Engineer: The target is a thioredoxin family protein from Clostridium.

Target sequence: MIKVSVIESIKNLIQDNKLVLLYIYSRQCSVCHALLPKIKFLLKKYPEIKLKVISIDDCTEVAGEFSIFTVPTVMLYINGKEYIRRARFISIEELDKSIERYYKIMFG

Starting binder sequence: PTEEEAKAEIKKLFKELQGYIDANDVDRAIDTLDKIRKLLREYVDDPELKKQAEGFADILLEMLQ

Analyst: Every structure and binding outcome here is predicted by computation rather than measured.

Engineer: What does p.Leu64Ala do to the starting binder?

Analyst: The predicted effect is positive, so this mutant becomes the reference, the design that the next mutation is built on and compared with. Leu64, in binder helix 3, rests against target Arg101 and Tyr102. Alanine gives up most of that packing but keeps the backbone hydrogen bond to Tyr102. Nearby, binder Glu62 and Gln65 gain hydrogen bonds to target Tyr83 and the Glu82 backbone, respectively. Less bulk may let the helix end settle better.

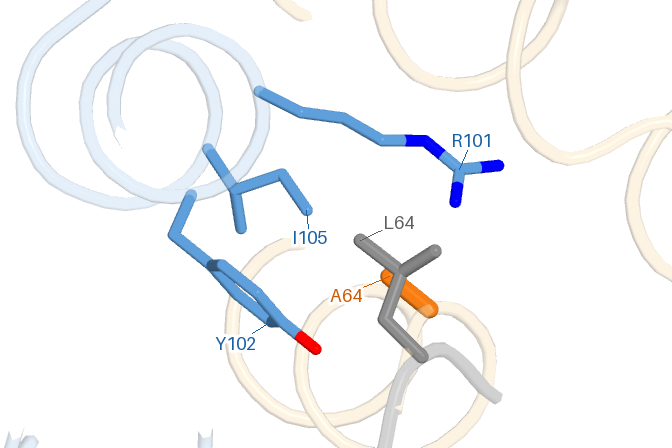
The p.Leu64Ala site, with the old side chain gray, the new one orange, and target Arg101, Tyr102 and Ile105 blue. Each close-up shows one of several predicted models, with close polar atoms joined by dashes; the description keeps to bonds found in a majority of the models.

Engineer: How about p.Ala57Ile + p.Leu61Val?

Analyst: The pair has a positive predicted effect, and both are carried forward. In helix 3, Ala57 only grazes target Ile105, whereas isoleucine reaches target Met106. Val61 loses leucine's contact with Met106 but still meets target Ile78, Tyr83, Tyr102 and Ile105. This mutant alone cannot say which change helps.

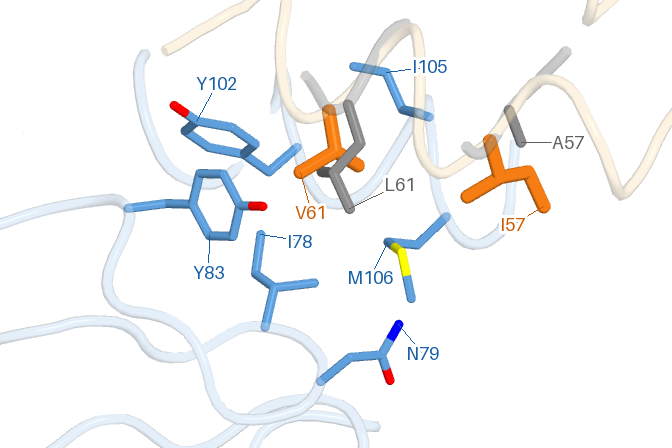
The mutations p.Ala57Ile + p.Leu61Val, with target Ile78, Tyr83, Tyr102, Ile105 and Met106.

Engineer: And p.Leu60Val + p.Glu62Leu?

Analyst: The predicted effect is strongly negative, and the reference stands. Binder position 60 touches target Ile105 with either side chain. Leu62 still lies against target Tyr83, but cannot form glutamate's hydrogen bond to it or the salt bridge to target Lys81. Losing those polar links is a plausible cause, though the shorter Val60 may contribute.

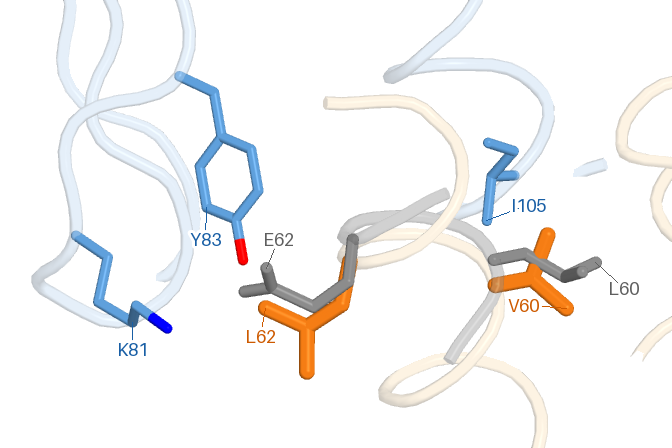
The mutations p.Leu60Val + p.Glu62Leu beside target Lys81, Tyr83 and Ile105.

Engineer: What happens with p.Arg37Gln?

Analyst: It comes out negative in the prediction and is dropped. Arg37, in binder helix 2, hydrogen bonds to the backbone of target Lys104 and Ile105, where a helix ends, and touches target Gly108. Glutamine keeps only the Ile105 bond, and binder Ala64 loses its backbone bond to target Tyr102. Arginine probably covers the exposed carbonyls at that helix end more fully.

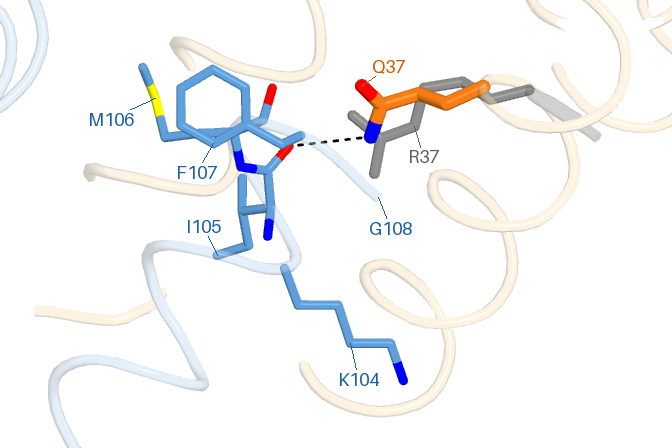
The p.Arg37Gln site with target residues Lys104 through Gly108.

Engineer: What about p.Val61Leu?

Analyst: Its predicted effect is positive, making this the reference. The restored leucine reaches target Met106 as well as Ile78, Tyr83, Tyr102 and Ile105, and seems to fill this hydrophobic patch better, although binder Ile57 eases away from Met106. Only Ile57 now separates this design from the p.Leu64Ala mutant, so the predictions also favor isoleucine over alanine at 57.

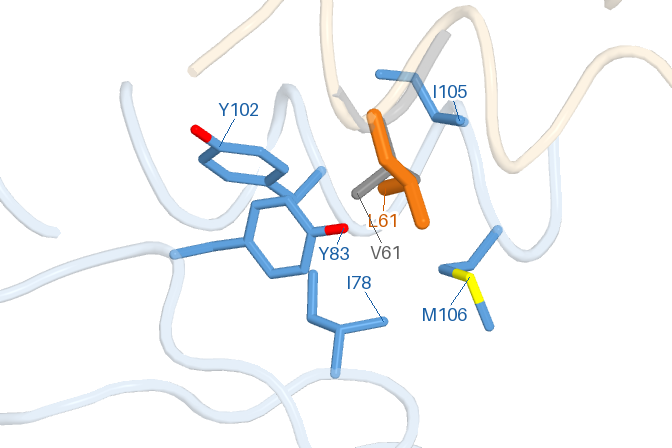
The p.Val61Leu site among target Ile78, Tyr83, Tyr102, Ile105 and Met106.

Engineer: How does p.Gln65Asp fare?

Analyst: The prediction is negative, so Gln65 stays. This last binder residue lies against target Tyr83, hydrogen bonds to the target Glu82 backbone, and bonds through its own backbone to target Tyr102. Aspartate retains only the Tyr83 contact. Its side chain is shorter and cannot donate a hydrogen bond, which may explain the loss.

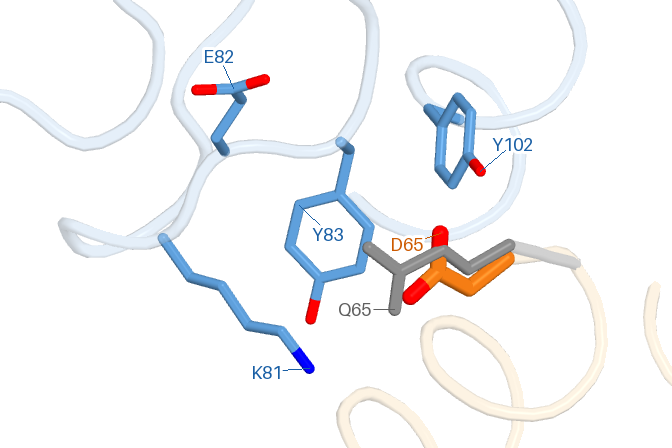
The p.Gln65Asp site with target Lys81, Glu82, Tyr83 and Tyr102.

Engineer: And p.Asp27Thr?

Analyst: The predicted effect is neutral, leaving the reference unchanged. Asp27, in helix 2, forms a salt bridge with target Arg101, while threonine finds no lasting partner. Binder Val26 and Ala64 pick up contact with Arg101, so either they compensate or the bridge adds little.

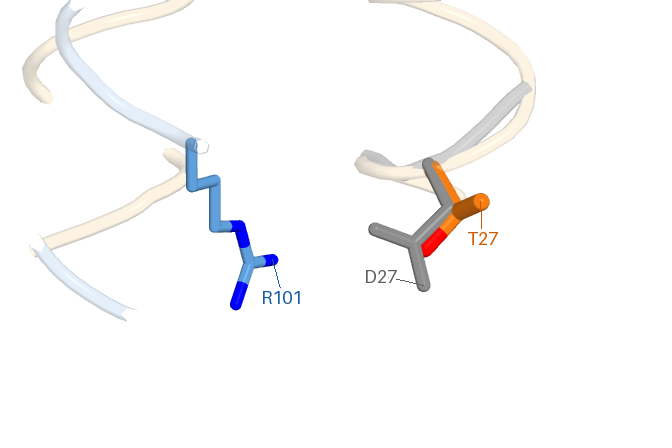
The p.Asp27Thr site beside target Arg101.

Engineer: What comes of p.Asp34Ala + p.Ala64Asn?

Analyst: A positive effect is predicted, and both enter the reference. Ala34, in helix 2, largely withdraws from aspartate's contacts with target Lys104 and Gly108. Where Ala64 engages only target Tyr102, Asn64 hydrogen bonds to target Arg101 and fits against Arg101, Tyr102 and Ile105, though the backbone bond to Tyr102 goes. Asparagine is a tempting explanation, but the two mutations are not separated here.

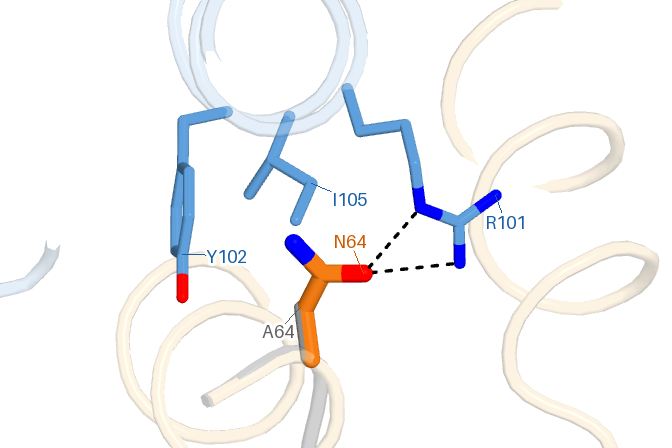
The p.Ala64Asn site with target Arg101, Tyr102 and Ile105.

Engineer: What about p.Val26Asp + p.Asn64Phe?

Analyst: Together they are strongly negative in the prediction, and neither is kept. Binder position 26, in helix 2, only skims target Arg101 either way. Phe64 still meets target Arg101, Tyr102 and Ile105 but lacks the hydrogen bond to Arg101, and a backbone bond to Tyr102 shifts from binder Gln65 to Phe64. The ring may be too bulky, although the new charge at 26 could also cost something.

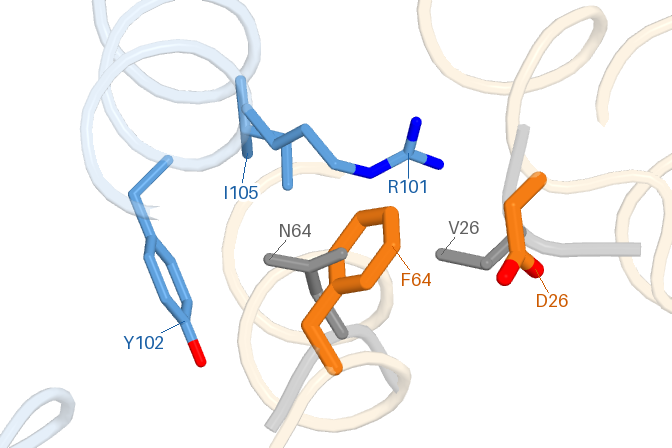
The mutations p.Val26Asp + p.Asn64Phe near target Arg101, Tyr102 and Ile105.

Engineer: What does p.Asp27Lys do?

Analyst: Essentially no change is predicted, and Asp27 remains. Lysine gives up the salt bridge and just brushes target Arg101. Since even charge reversal is tolerated, that bridge appears dispensable.

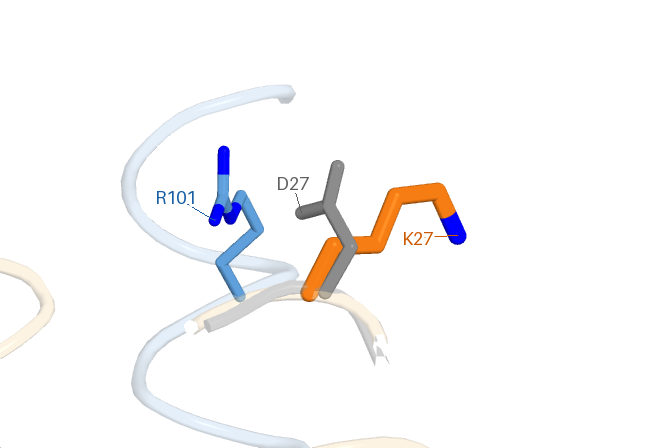
The p.Asp27Lys site next to target Arg101.

Engineer: And p.Asn64Leu?

Analyst: The predicted effect is large and negative, so Asn64 stays. The mutant has no reliably modelled binding position, leaving no new contacts to read. Leucine's side chain cannot make asparagine's hydrogen bond to target Arg101, and it also trails alanine in the earlier comparison. That suggests this site disfavors large hydrophobic residues.

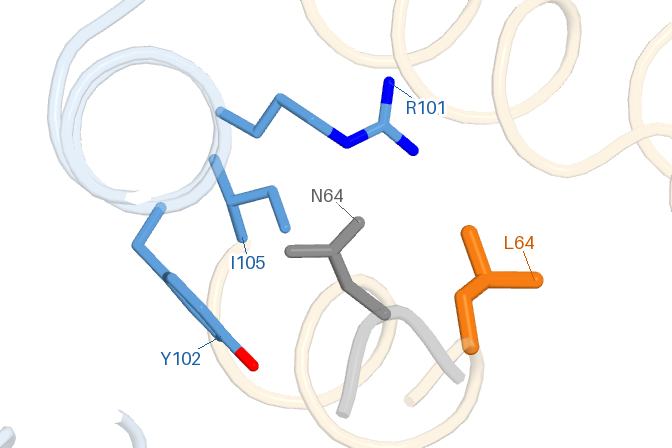
The p.Asn64Leu mutant overlaid on the reference pose, with target Arg101, Tyr102 and Ile105.

Engineer: How about p.Leu61Pro + p.Glu62Leu?

Analyst: This pair is strongly negative in the prediction and is set aside. No dependable complex emerges. In the reference, Leu61 fills the hydrophobic patch and Glu62 links to target Lys81 and Tyr83. Proline probably distorts helix 3, while leucine at 62 removes the polar group, so either could be responsible.

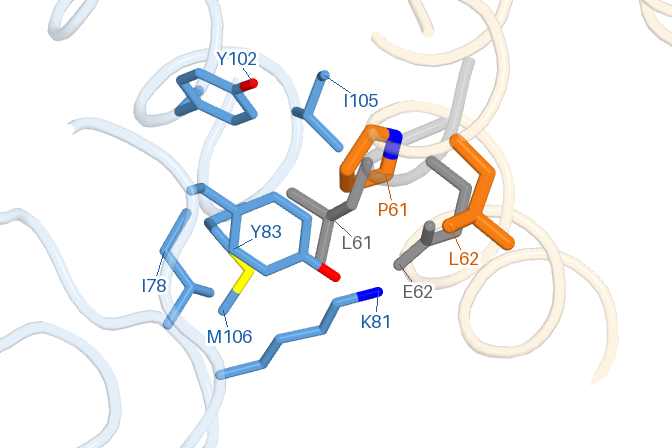
The p.Leu61Pro + p.Glu62Leu mutant overlaid on the reference pose, with target Ile78, Lys81, Tyr83, Tyr102, Ile105 and Met106.

Engineer: What happens with p.Arg37Tyr + p.Gln65Asp?

Analyst: A strongly negative effect is predicted, and the reference holds. Again, the binder's placement is uncertain. The reference's Arg37 bonds to the backbone of target Lys104, Ile105 and Met106, while Gln65 engages target Tyr83 and Tyr102. Asp65 is already unfavorable alone, so tyrosine's share is unknown.

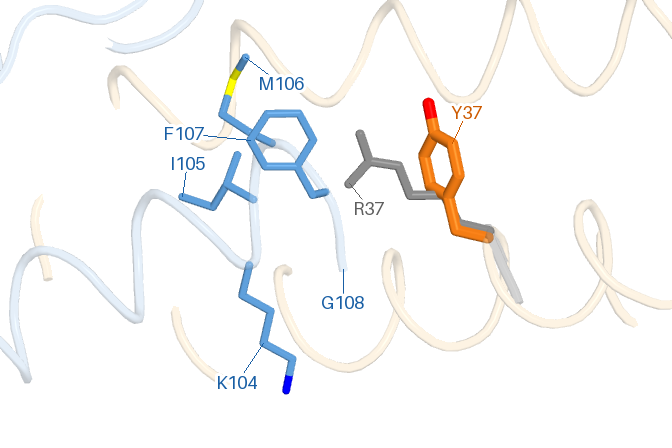
The p.Arg37Tyr site overlaid on the reference pose, with target Lys104 through Gly108.

Engineer: And p.Ile30Thr + p.Leu61Met?

Analyst: The predicted effect is strongly negative, so both are dropped. The contacts do not explain it: Thr30, in helix 2, still touches target Lys104 and Ile105, and Met61 has the same partners as leucine. Threonine's polarity or methionine's flexibility might make that packing less favorable.

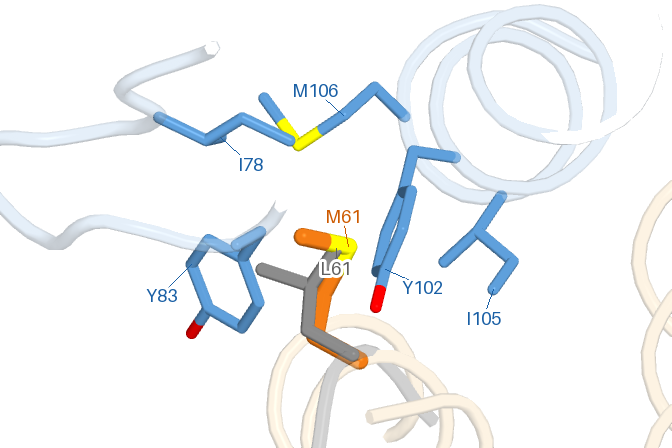
The p.Leu61Met site among target Ile78, Tyr83, Tyr102, Ile105 and Met106.

Engineer: What about p.Ala29Ser?

Analyst: It is neutral in the prediction and is not adopted. Neither side chain at this helix 2 position makes sustained contact with the target, which fits the outcome.

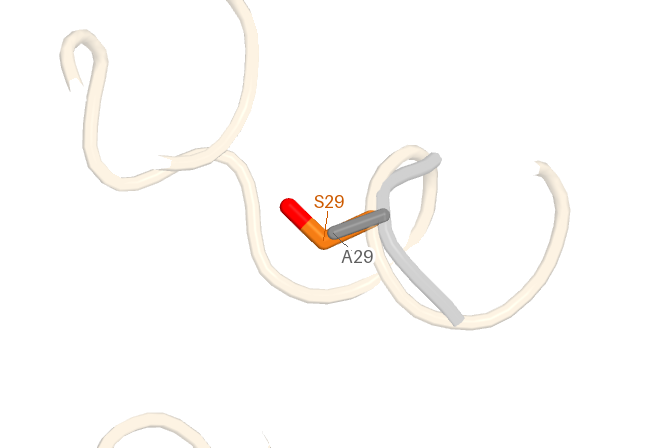
The p.Ala29Ser site, with no target residue near enough to draw.

Engineer: How does p.Arg37His fare?

Analyst: The predicted effect is about neutral, and Arg37 is retained. Histidine loses the bond to the target Lys104 backbone, keeps those to Ile105 and Met106, and lies against target Met106, Phe107 and Gly108. Binder Arg41 moves its bond from the Gly108 backbone to that of Phe107. The ring's broader packing may compensate in a way glutamine cannot.

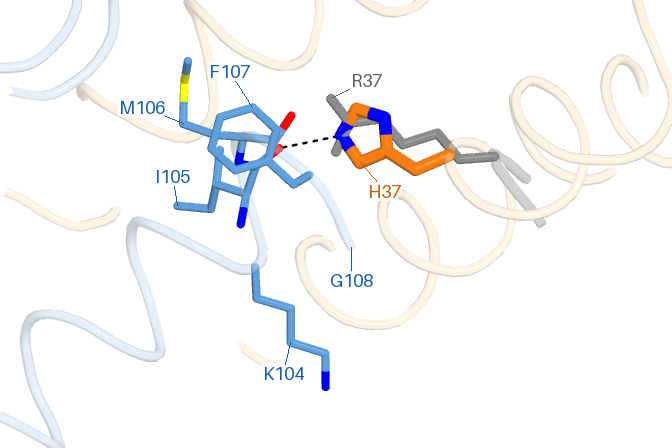
The p.Arg37His site with target Lys104 through Gly108.

Engineer: What comes of p.Ile57Leu + p.Asn64Asp?

Analyst: The prediction is strongly negative, and neither is carried forward. Leu57 contacts target Met106 more closely than isoleucine does, and Asp64 gains a salt bridge with target Arg101 and a backbone bond to target Tyr102. However, Asp64 loses target Ile105, binder Gln65 loses target Tyr83 and Tyr102, and binder Arg41 loses its bond to target Gly108. Those losses may outweigh the gains, though neither mutation can be singled out.

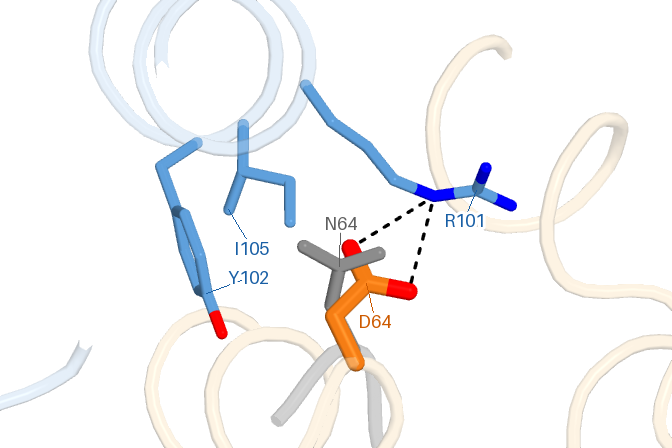
The p.Asn64Asp site with target Arg101, Tyr102 and Ile105.

Engineer: And p.Asp31Gln?

Analyst: No appreciable effect is predicted, so the reference stays. Asp31, in helix 2, forms a salt bridge with target Lys104, whereas glutamine has no persistent target contact. This bridge also seems to add little, perhaps because water competes for the charges.

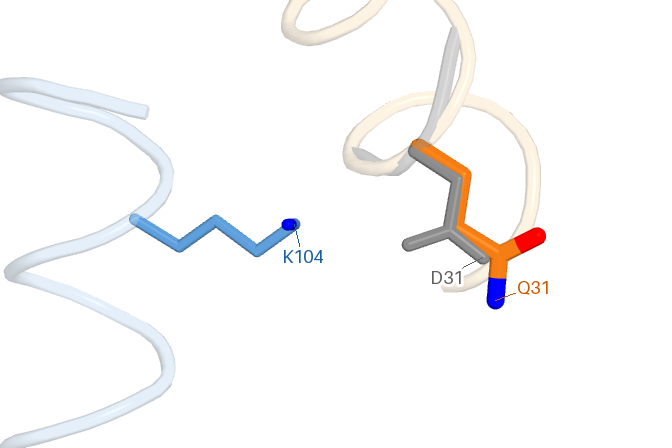
The p.Asp31Gln site beside target Lys104.

Engineer: Which design ranks highest overall?

Analyst: The one carrying p.Asp34Ala + p.Ala57Ile + p.Leu64Asn relative to the start. Their combined predicted effect is strongly positive, and the interface is modelled with confidence.

Its sequence is: PTEEEAKAEIKKLFKELQGYIDANDVDRAIDTLAKIRKLLREYVDDPELKKQAEGFIDILLEMNQ

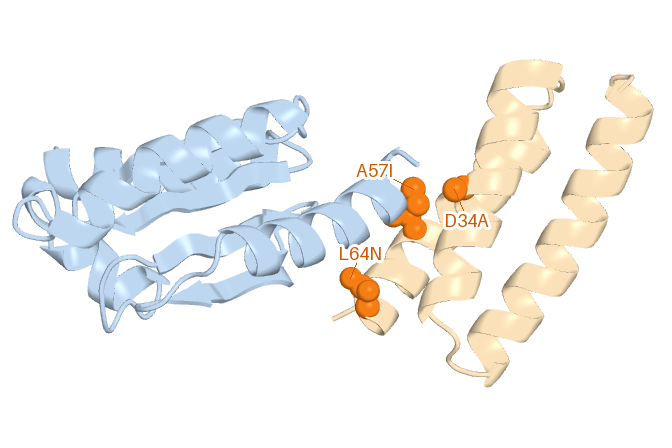
The whole final complex, with the target pale blue, the binder pale orange, and side chains that differ from the start as orange spheres.

Engineer: So what does this target want from a binder?

Analyst: The predictions favor a hydrophobic center with hydrogen bonds around it. Binder Leu61 fills the patch of target Ile78, Tyr83, Tyr102, Ile105 and Met106 better than valine does, and isoleucine is preferred to alanine at binder position 57. Binder Ile30 and Leu60 flank target Ile105 and Glu62 links to target Lys81 and Tyr83. All three look worth keeping, though their replacements appear only in pairs.

At binder position 64, the predictions favor a compact, uncharged side chain, with asparagine reaching target Arg101 in the top design. They prefer glutamine to aspartate at 65. At 37, they favor arginine or histidine over glutamine for bonding to the backbone at the end of the target's last helix. The salt bridges from binder Asp27 and Asp31 each appear optional.

The clearest thing to avoid is leucine at 64. Paired mutations also argue, less directly, against phenylalanine or aspartate there, proline or methionine at 61, and leucine at 62.